# Refining a Nanobody Against a Cupredoxin-Like Domain

## The starting design and how it sits

The target is an EfeO-type cupredoxin-like domain-containing protein from Armatimonadota. Cupredoxin folds are compact β-sandwiches. The binder is a nanobody of 123 residues, numbered here sequentially along the chain. Every structure and every binding effect described below was computed, not measured, and may be mistaken.

Target sequence: MRAPQAFLLAAFATAVAAGCKSEPVAASTTEGVQRATITIDGGKYTPNLITVQRGKPVALTFKGGQELGCGGTVVFKSLNQSKEVESGKSVTFTFTPDKAGEIPFTCGMDMYDGKVVVK

Starting nanobody sequence: QVQLVESGGGLVQAGGSLRLSCAASGSISNFRFRGWYRQAPGKERELVAAIDKDGNTNYADSVKGRFTISRDNAKNTVYLQMNSLKPEDTAVYYCNFKKLEKRGGNSRLYDYWGKGTPVTVSS

The nanobody sat across two neighbouring parts of the target: strand residues between Thr73 and Glu84, and a loop running from Gly108 to Met111. From CDR1, binder Arg32 formed a salt bridge with target Glu84, while Phe33 lay against Cys70, Thr73, Gly108 and Met109. Framework residue Tyr37 hydrogen-bonded to Asp110, and Leu47, Ala50 and Asn58 covered the loop's methionines.

CDR3 supplied the rest. Lys98 paired with Asp110, Leu100 touched Glu84, and Leu109 rested on Gly108. Between them, the Gly105 backbone hydrogen-bonded to Lys83, Asn106 touched Gln81, and Ser107 met Ser82 backbone to backbone. Each variant below was built on the template, meaning the best design up to that point.

## Phe33→Trp

Phe33, in CDR1, lay against target Cys70, Thr73, Gly108 and Met109. The change replaced one aromatic ring with a larger one. The modelled interaction got stronger, and Trp33 entered the template. It touched the same four residues, although the hydrogen bond from binder Tyr37 to Asp110 disappeared. The broader aromatic surface may have more than offset that loss.

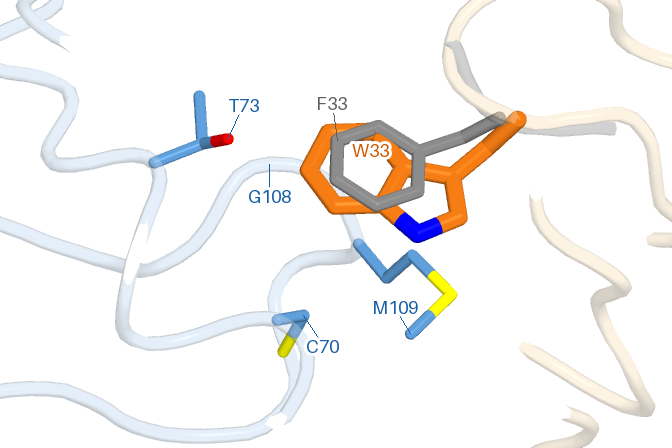
Close-up of Phe33→Trp, with the old side chain in gray, the new one in orange and target residues Cys70, Thr73, Gly108 and Met109 in blue. In every panel, a dashed line is a polar contact in that particular model; the discussion ignores those that don't recur across predictions.

## Trp33→Gln

The same position was changed again, this time from an aromatic side chain to a polar, uncharged one. Trp33 was then covering Cys70, Thr73, Gly108 and Met109. The modelled interaction became much weaker, and the template kept Trp33. The model no longer settled on a dependable docking arrangement, so there were no new contacts to compare. Glutamine probably could not replace the aromatic surface lost here.

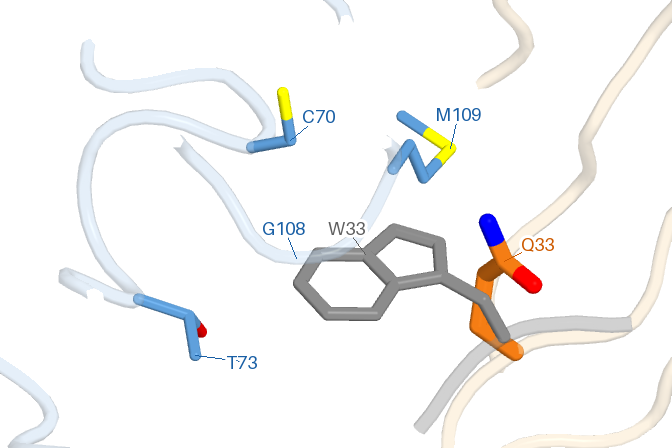
Close-up of Trp33→Gln, the variant laid onto the earlier design's pose, with target residues Cys70, Thr73, Gly108 and Met109.

## Gly105→Ala / Ser107→Ala / Leu109→Gln

Three CDR3 changes came together. Gly105 held Lys83 through its backbone, Ser107 shared a backbone-to-backbone hydrogen bond with Ser82 and touched it, and Leu109 rested on Gly108. The modelled interaction weakened, and none of the changes was kept. Again, no reliable arrangement emerged. Placing a polar glutamine where a greasy leucine had been may have contributed, but the three effects cannot be separated.

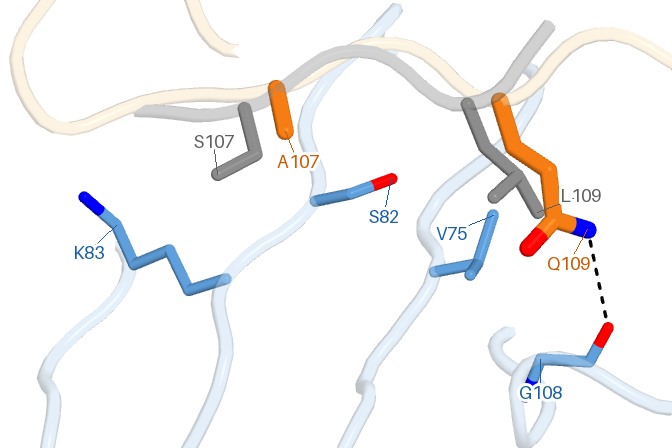
Close-up of Ser107→Ala and Leu109→Gln, with target residues Val75, Ser82, Lys83 and Gly108.

## Arg108→Ile

Arg108, near the end of CDR3, only grazed target Asn80. The change exchanged a long, charged side chain for a compact, hydrophobic one. The modelled interaction strengthened, and Ile108 joined the template. Ile108 now sat firmly against Asn80, and neighbouring Leu109 gained contact with Val75. A likely reason is that an uncharged side chain could settle against the target without giving up the water that surrounds a charge.

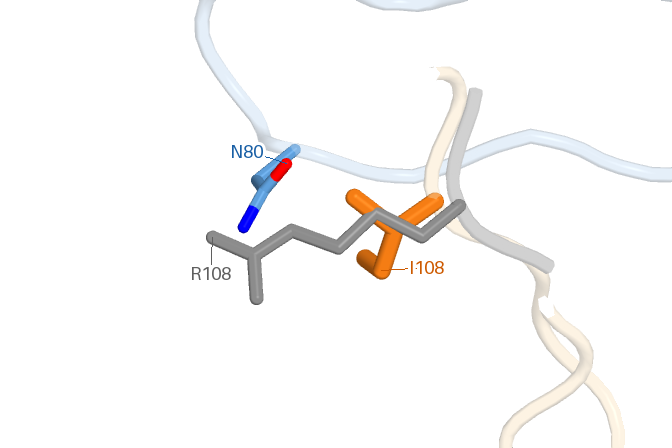
Close-up of Arg108→Ile, with target residue Asn80.

## Ser107→Tyr

Ser107 was bonded to Ser82 backbone to backbone, and its small side chain touched the same residue. The change put a large aromatic ring there. The modelled interaction was essentially unchanged, and the template retained serine. Tyr107 kept both contacts and added none, which fits the flat result: the bond belongs to the backbone, and the extra ring found no further partner.

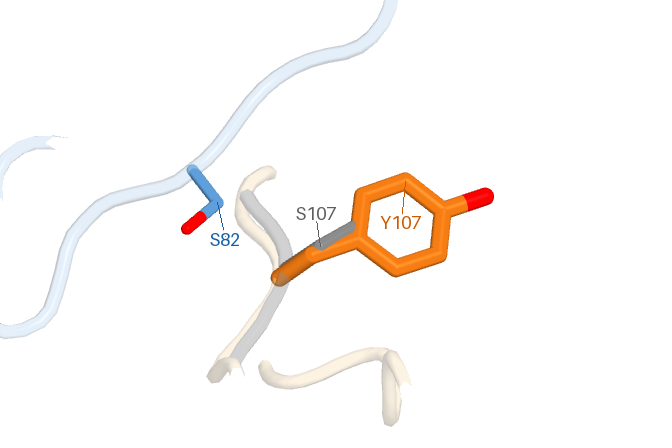
Close-up of Ser107→Tyr, with target residue Ser82.

## Asn106→Gln

In this template, the side chain of Asn106 hydrogen-bonded to the backbone of Asn80 and Ser82 and also lay on Gln81. The change kept the amide group but lengthened the side chain by one carbon. The modelled interaction weakened, and asparagine stayed. Gln106 merely skimmed Asn80 and Gln81. Trp33 regained Cys70, but the Lys98–Asp110 salt bridge, the Gly105–Lys83 bond and the Ile108–Asn80 contact were all lost. The longer side chain probably could not reproduce asparagine's fit.

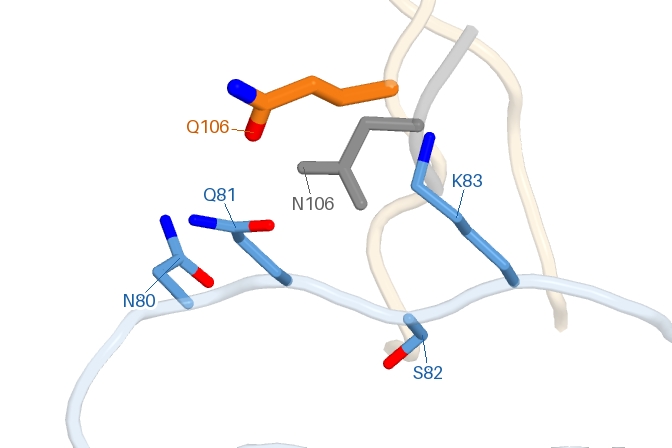
Close-up of Asn106→Gln, with target residues Asn80, Gln81, Ser82 and Lys83.

## Leu100→Val

Leu100, in CDR3, touched target Glu84. The change shortened this hydrophobic side chain. The modelled interaction became weaker, and leucine remained in the template. Val100 still reached Glu84, but the surroundings shifted: Asn106 gained a hydrogen bond to Lys83 while losing Gln81 and the Ser82 backbone, and Ile108 came away from Asn80. The smaller side chain may have supported the loop less well.

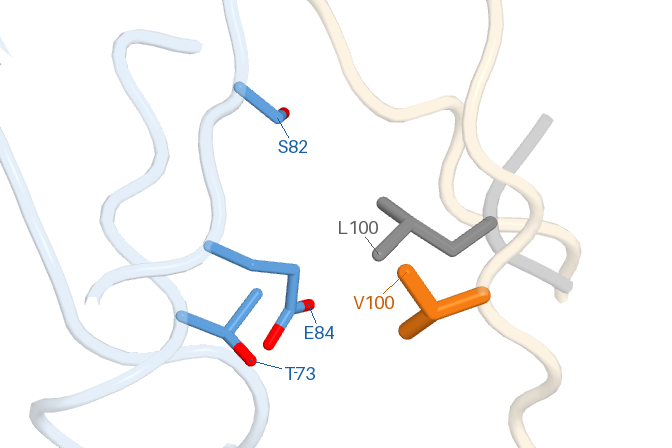
Close-up of Leu100→Val, with target residues Thr73, Ser82 and Glu84.

## Gly105→Asp

Gly105 had no side chain to offer, but its backbone hydrogen-bonded to target Lys83. The change added a negative charge at that spot. The modelled interaction grew stronger, and Asp105 was carried forward. The backbone bond survived, and the new carboxylate formed a salt bridge with Lys83. Opposite charges offer a straightforward likely explanation.

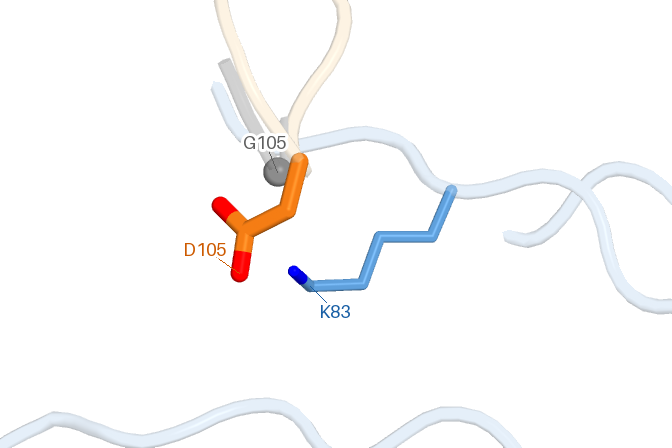
Close-up of Gly105→Asp, with target residue Lys83.

## Ser107→Gln

Position 107 was changed again, from serine to a longer, polar glutamine. Ser107 still held Ser82 through the backbone and touched it as well. The modelled interaction weakened, so serine stayed. Gln107 preserved both contacts, and nothing else in the listed interface moved. The contacts therefore do not explain the result.

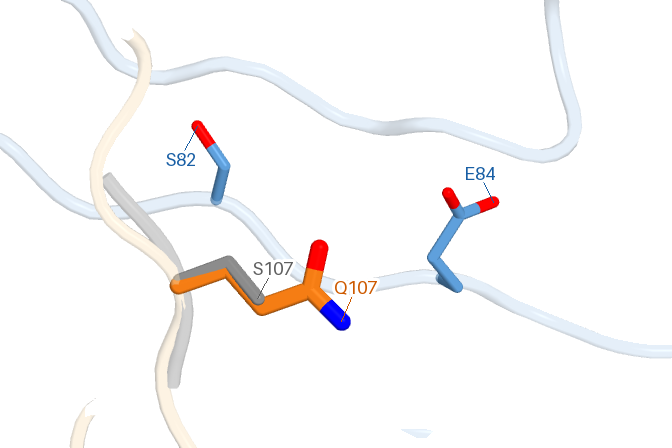
Close-up of Ser107→Gln, with target residues Ser82 and Glu84.

## Trp33→Phe

This change returned position 33 to the original, smaller ring. In the current template, Trp33 touched Thr73, Gly108 and Met109. The modelled interaction held about level, and tryptophan remained for the time being. Phe33 covered the same three residues. Binder Asp52 gained contact with Met109, while Tyr37 lost a hydrogen bond to that residue's backbone. Either aromatic ring seemed able to fill this place, now that CDR3 had changed.

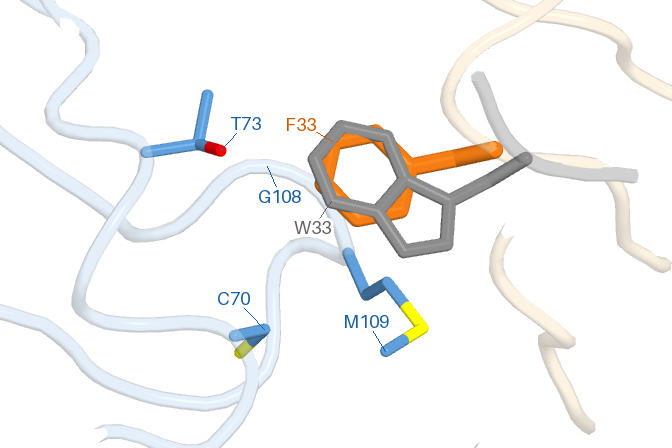
Close-up of Trp33→Phe, with target residues Cys70, Thr73, Gly108 and Met109.

## Asn106→Asp

Asn106 was still bonding to the backbone of Asn80 and Ser82 and resting on Gln81. The change kept nearly the same size but introduced a negative charge. The modelled interaction weakened, and the template was left alone. Asp106 kept the bond to Ser82's backbone and gained contact with Lys83, but lost the bond to Asn80. Lys98 also moved away from the like-charged Lys77, which alone should have helped. The missing Asn80 bond may account for some of the decline.

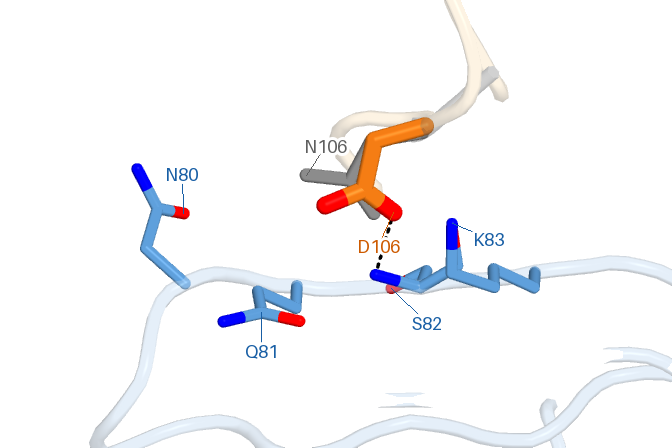
Close-up of Asn106→Asp, with target residues Asn80, Gln81, Ser82 and Lys83.

## Trp33→Phe / Asn58→Ala / Asn106→Tyr

These three changes spanned all three CDRs. Trp33 covered Thr73, Gly108 and Met109; Asn58, in CDR2, touched Met109 and Met111; and Asn106 made its bonds to Asn80 and Ser82 and its contact with Gln81. The modelled interaction strengthened, and all three changes entered the template.

Phe33 kept its contacts, Ala58 kept only Met111, and Tyr106 lay across Gln81 and Lys83. Asp52 gained Met109, while Tyr37's bond to the Met109 backbone and Asp105's backbone bond to Lys83 were lost. Because Trp33→Phe alone had made little difference, the gain probably depended on the other changes. Tyr106's broad ring is a plausible contributor, but it was not tested alone.

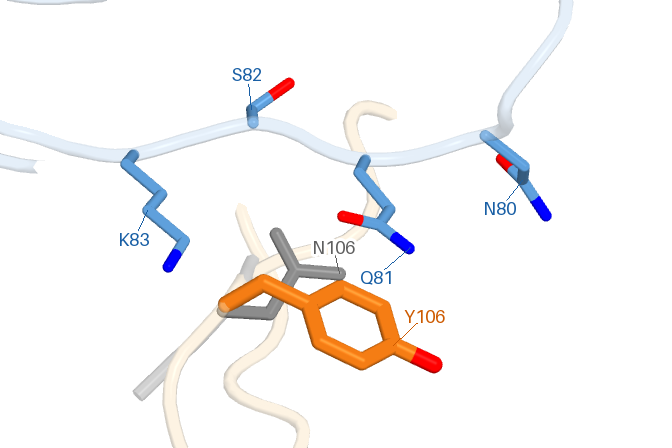
Close-up of Asn106→Tyr, with target residues Asn80, Gln81, Ser82 and Lys83.

## Asp52→Trp

Asp52, in CDR2, rested against target Met109. The change replaced a small acid with the bulkiest natural side chain. The modelled interaction became far weaker, and Asp52 was kept. Trp52 lay on Gly69 instead of Met109, and the Lys98–Asp110 salt bridge broke. The large ring system probably did not fit without disturbing its surroundings.

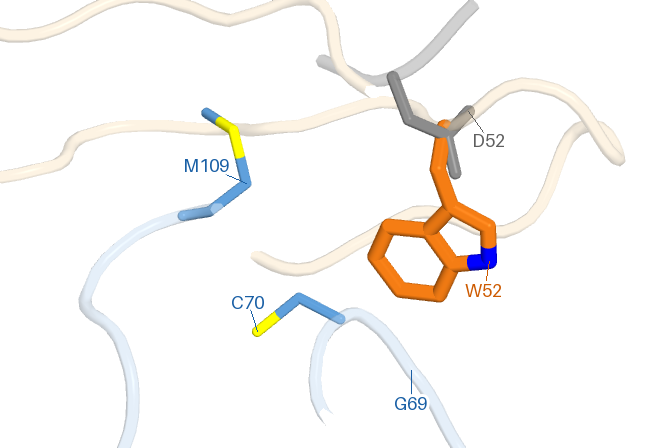
Close-up of Asp52→Trp, with target residues Gly69, Cys70 and Met109.

## Leu100→Ile / Tyr106→Gly / Leu109→Asn

Three CDR3 residues changed at once. Leu100 touched Thr73 and Glu84, Tyr106 covered Gln81 and Lys83, and Leu109 rested on Val75. The modelled interaction dropped sharply, and the template was unchanged. No trustworthy docking arrangement was found. Losing Tyr106's entire side chain and making position 109 polar both removed hydrophobic surface, a probable cause, though the individual shares are unknown.

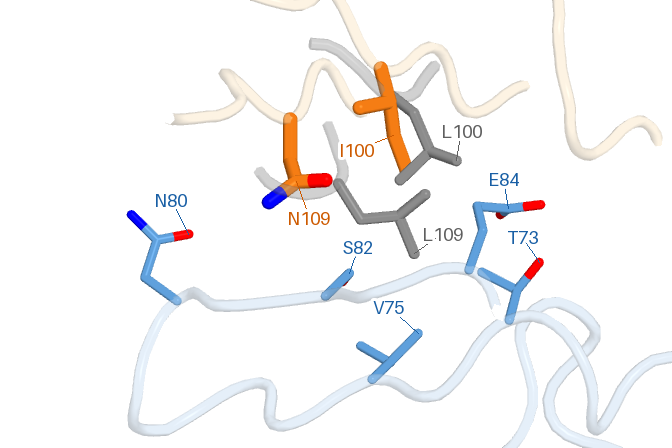
Close-up of Leu100→Ile and Leu109→Asn, the variant laid onto the earlier design's pose, with target residues Thr73, Val75, Asn80, Ser82 and Glu84.

## Leu109→Met

Leu109 lay against target Val75. The change substituted another hydrophobic side chain, longer and more flexible. The modelled interaction was much the same, and leucine stayed. Met109 of the binder kept the Val75 contact, suggesting that hydrophobic character mattered more here than exact shape.

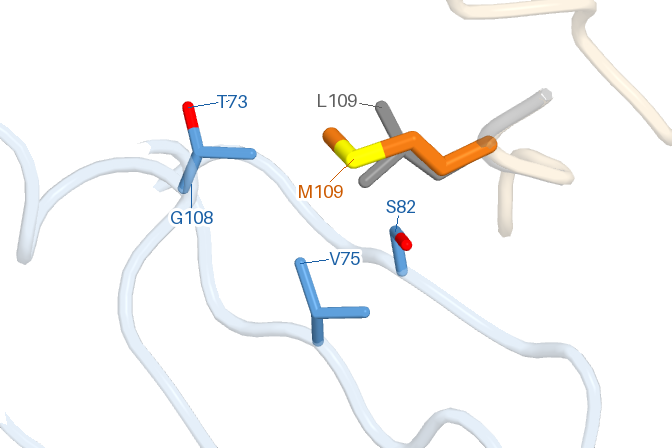
Close-up of Leu109→Met, with target residues Thr73, Val75, Ser82 and Gly108.

## Ile28→Thr / Arg34→Met / Asn56→Ser

Two of these changes were in CDR1 and one in CDR2. Ile28 and Arg34 had no steady contact with the target, and Asn56 only brushed Met109. The modelled interaction became stronger, and all three changes were adopted. Thr28 and Met34 still made no steady contact, Ser56 brushed Met109 as before, and Leu100 lost Glu84. The contacts do not account for the gain, nor can it be assigned to any one change.

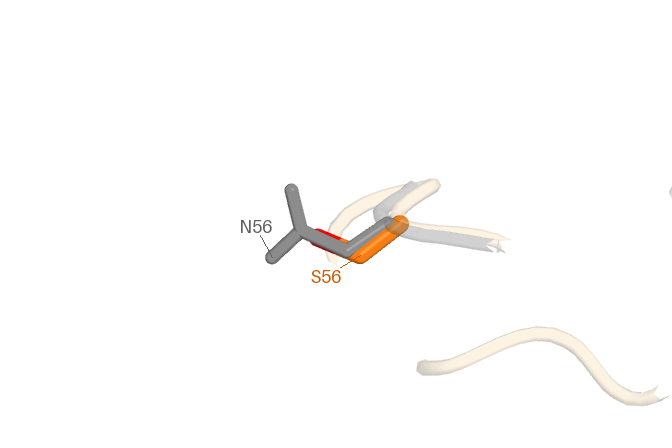
Close-up of Asn56→Ser, where no target residue is close enough to be drawn.

## Ser107→Thr

Ser107 retained its backbone-to-backbone hydrogen bond with Ser82. The change added one methyl group to the side chain. The modelled interaction weakened, and serine was kept. Thr107 preserved the bond and gained side-chain contact with Ser82, but Leu100 lost its contact with Thr73. That loss may have outweighed the small gain.

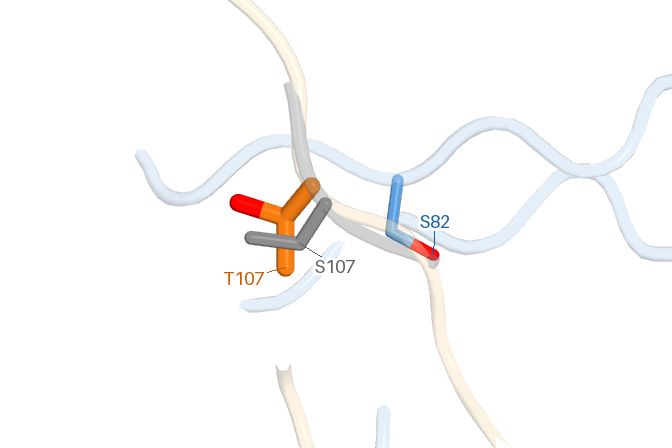
Close-up of Ser107→Thr, with target residue Ser82.

## The final design

The best design was the template left by Ile28→Thr / Arg34→Met / Asn56→Ser. Its modelled interaction was much stronger than that of the starting design. Position 33 had returned to its original phenylalanine.

Final nanobody sequence: QVQLVESGGGLVQAGGSLRLSCAASGSTSNFRFMGWYRQAPGKERELVAAIDKDGSTAYADSVKGRFTISRDNAKNTVYLQMNSLKPEDTAVYYCNFKKLEKRGDYSILYDYWGKGTPVTVSS

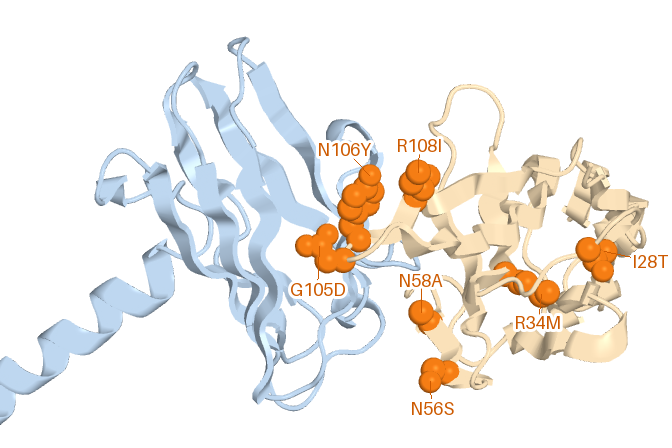
The whole final complex, with the target in pale blue, the binder in pale orange and the side chains that differ from the start as orange spheres.

## What this target wants from a binder

The predictions favored an aromatic side chain at binder position 33, against Thr73, Gly108 and Met109. Phenylalanine and tryptophan both served, with their ranking depending on the template, while glutamine was strongly disfavored.

In CDR3, charge should match the target's. Asp105 suited Lys83, the clearest charge lesson because that change was tested alone. In the final model, Lys98 paired with Asp110 despite lying near Lys77, Asp111 paired with Lys77, and CDR1 residue Arg32 paired with Glu84. These last three binder residues were never varied, so their importance is inferred from contacts.

Hydrophobic side chains were favored beside them. Ile108 improved on arginine against Asn80. At position 109, leucine and methionine were equivalent against Val75, while polar replacements appeared only in weaker combinations. Leu100 was preferred to valine; isoleucine was tried only alongside other changes.

Position 106 faced Gln81 and Lys83. Glutamine and aspartate were each worse than asparagine, whereas tyrosine arrived within a successful combination, so its own value remains likely but unproven. At position 107, serine was the safe choice: tyrosine matched it, but glutamine and threonine did not, even though the backbone bond to Ser82 persisted in all three.

In CDR2, the predictions advised against a bulky tryptophan at position 52. Ala58 was compatible with contact to Met111, though its separate effect is unknown. The changes at positions 28, 34 and 56 helped as a group, a reminder that a list of contacts does not capture everything a model rewards.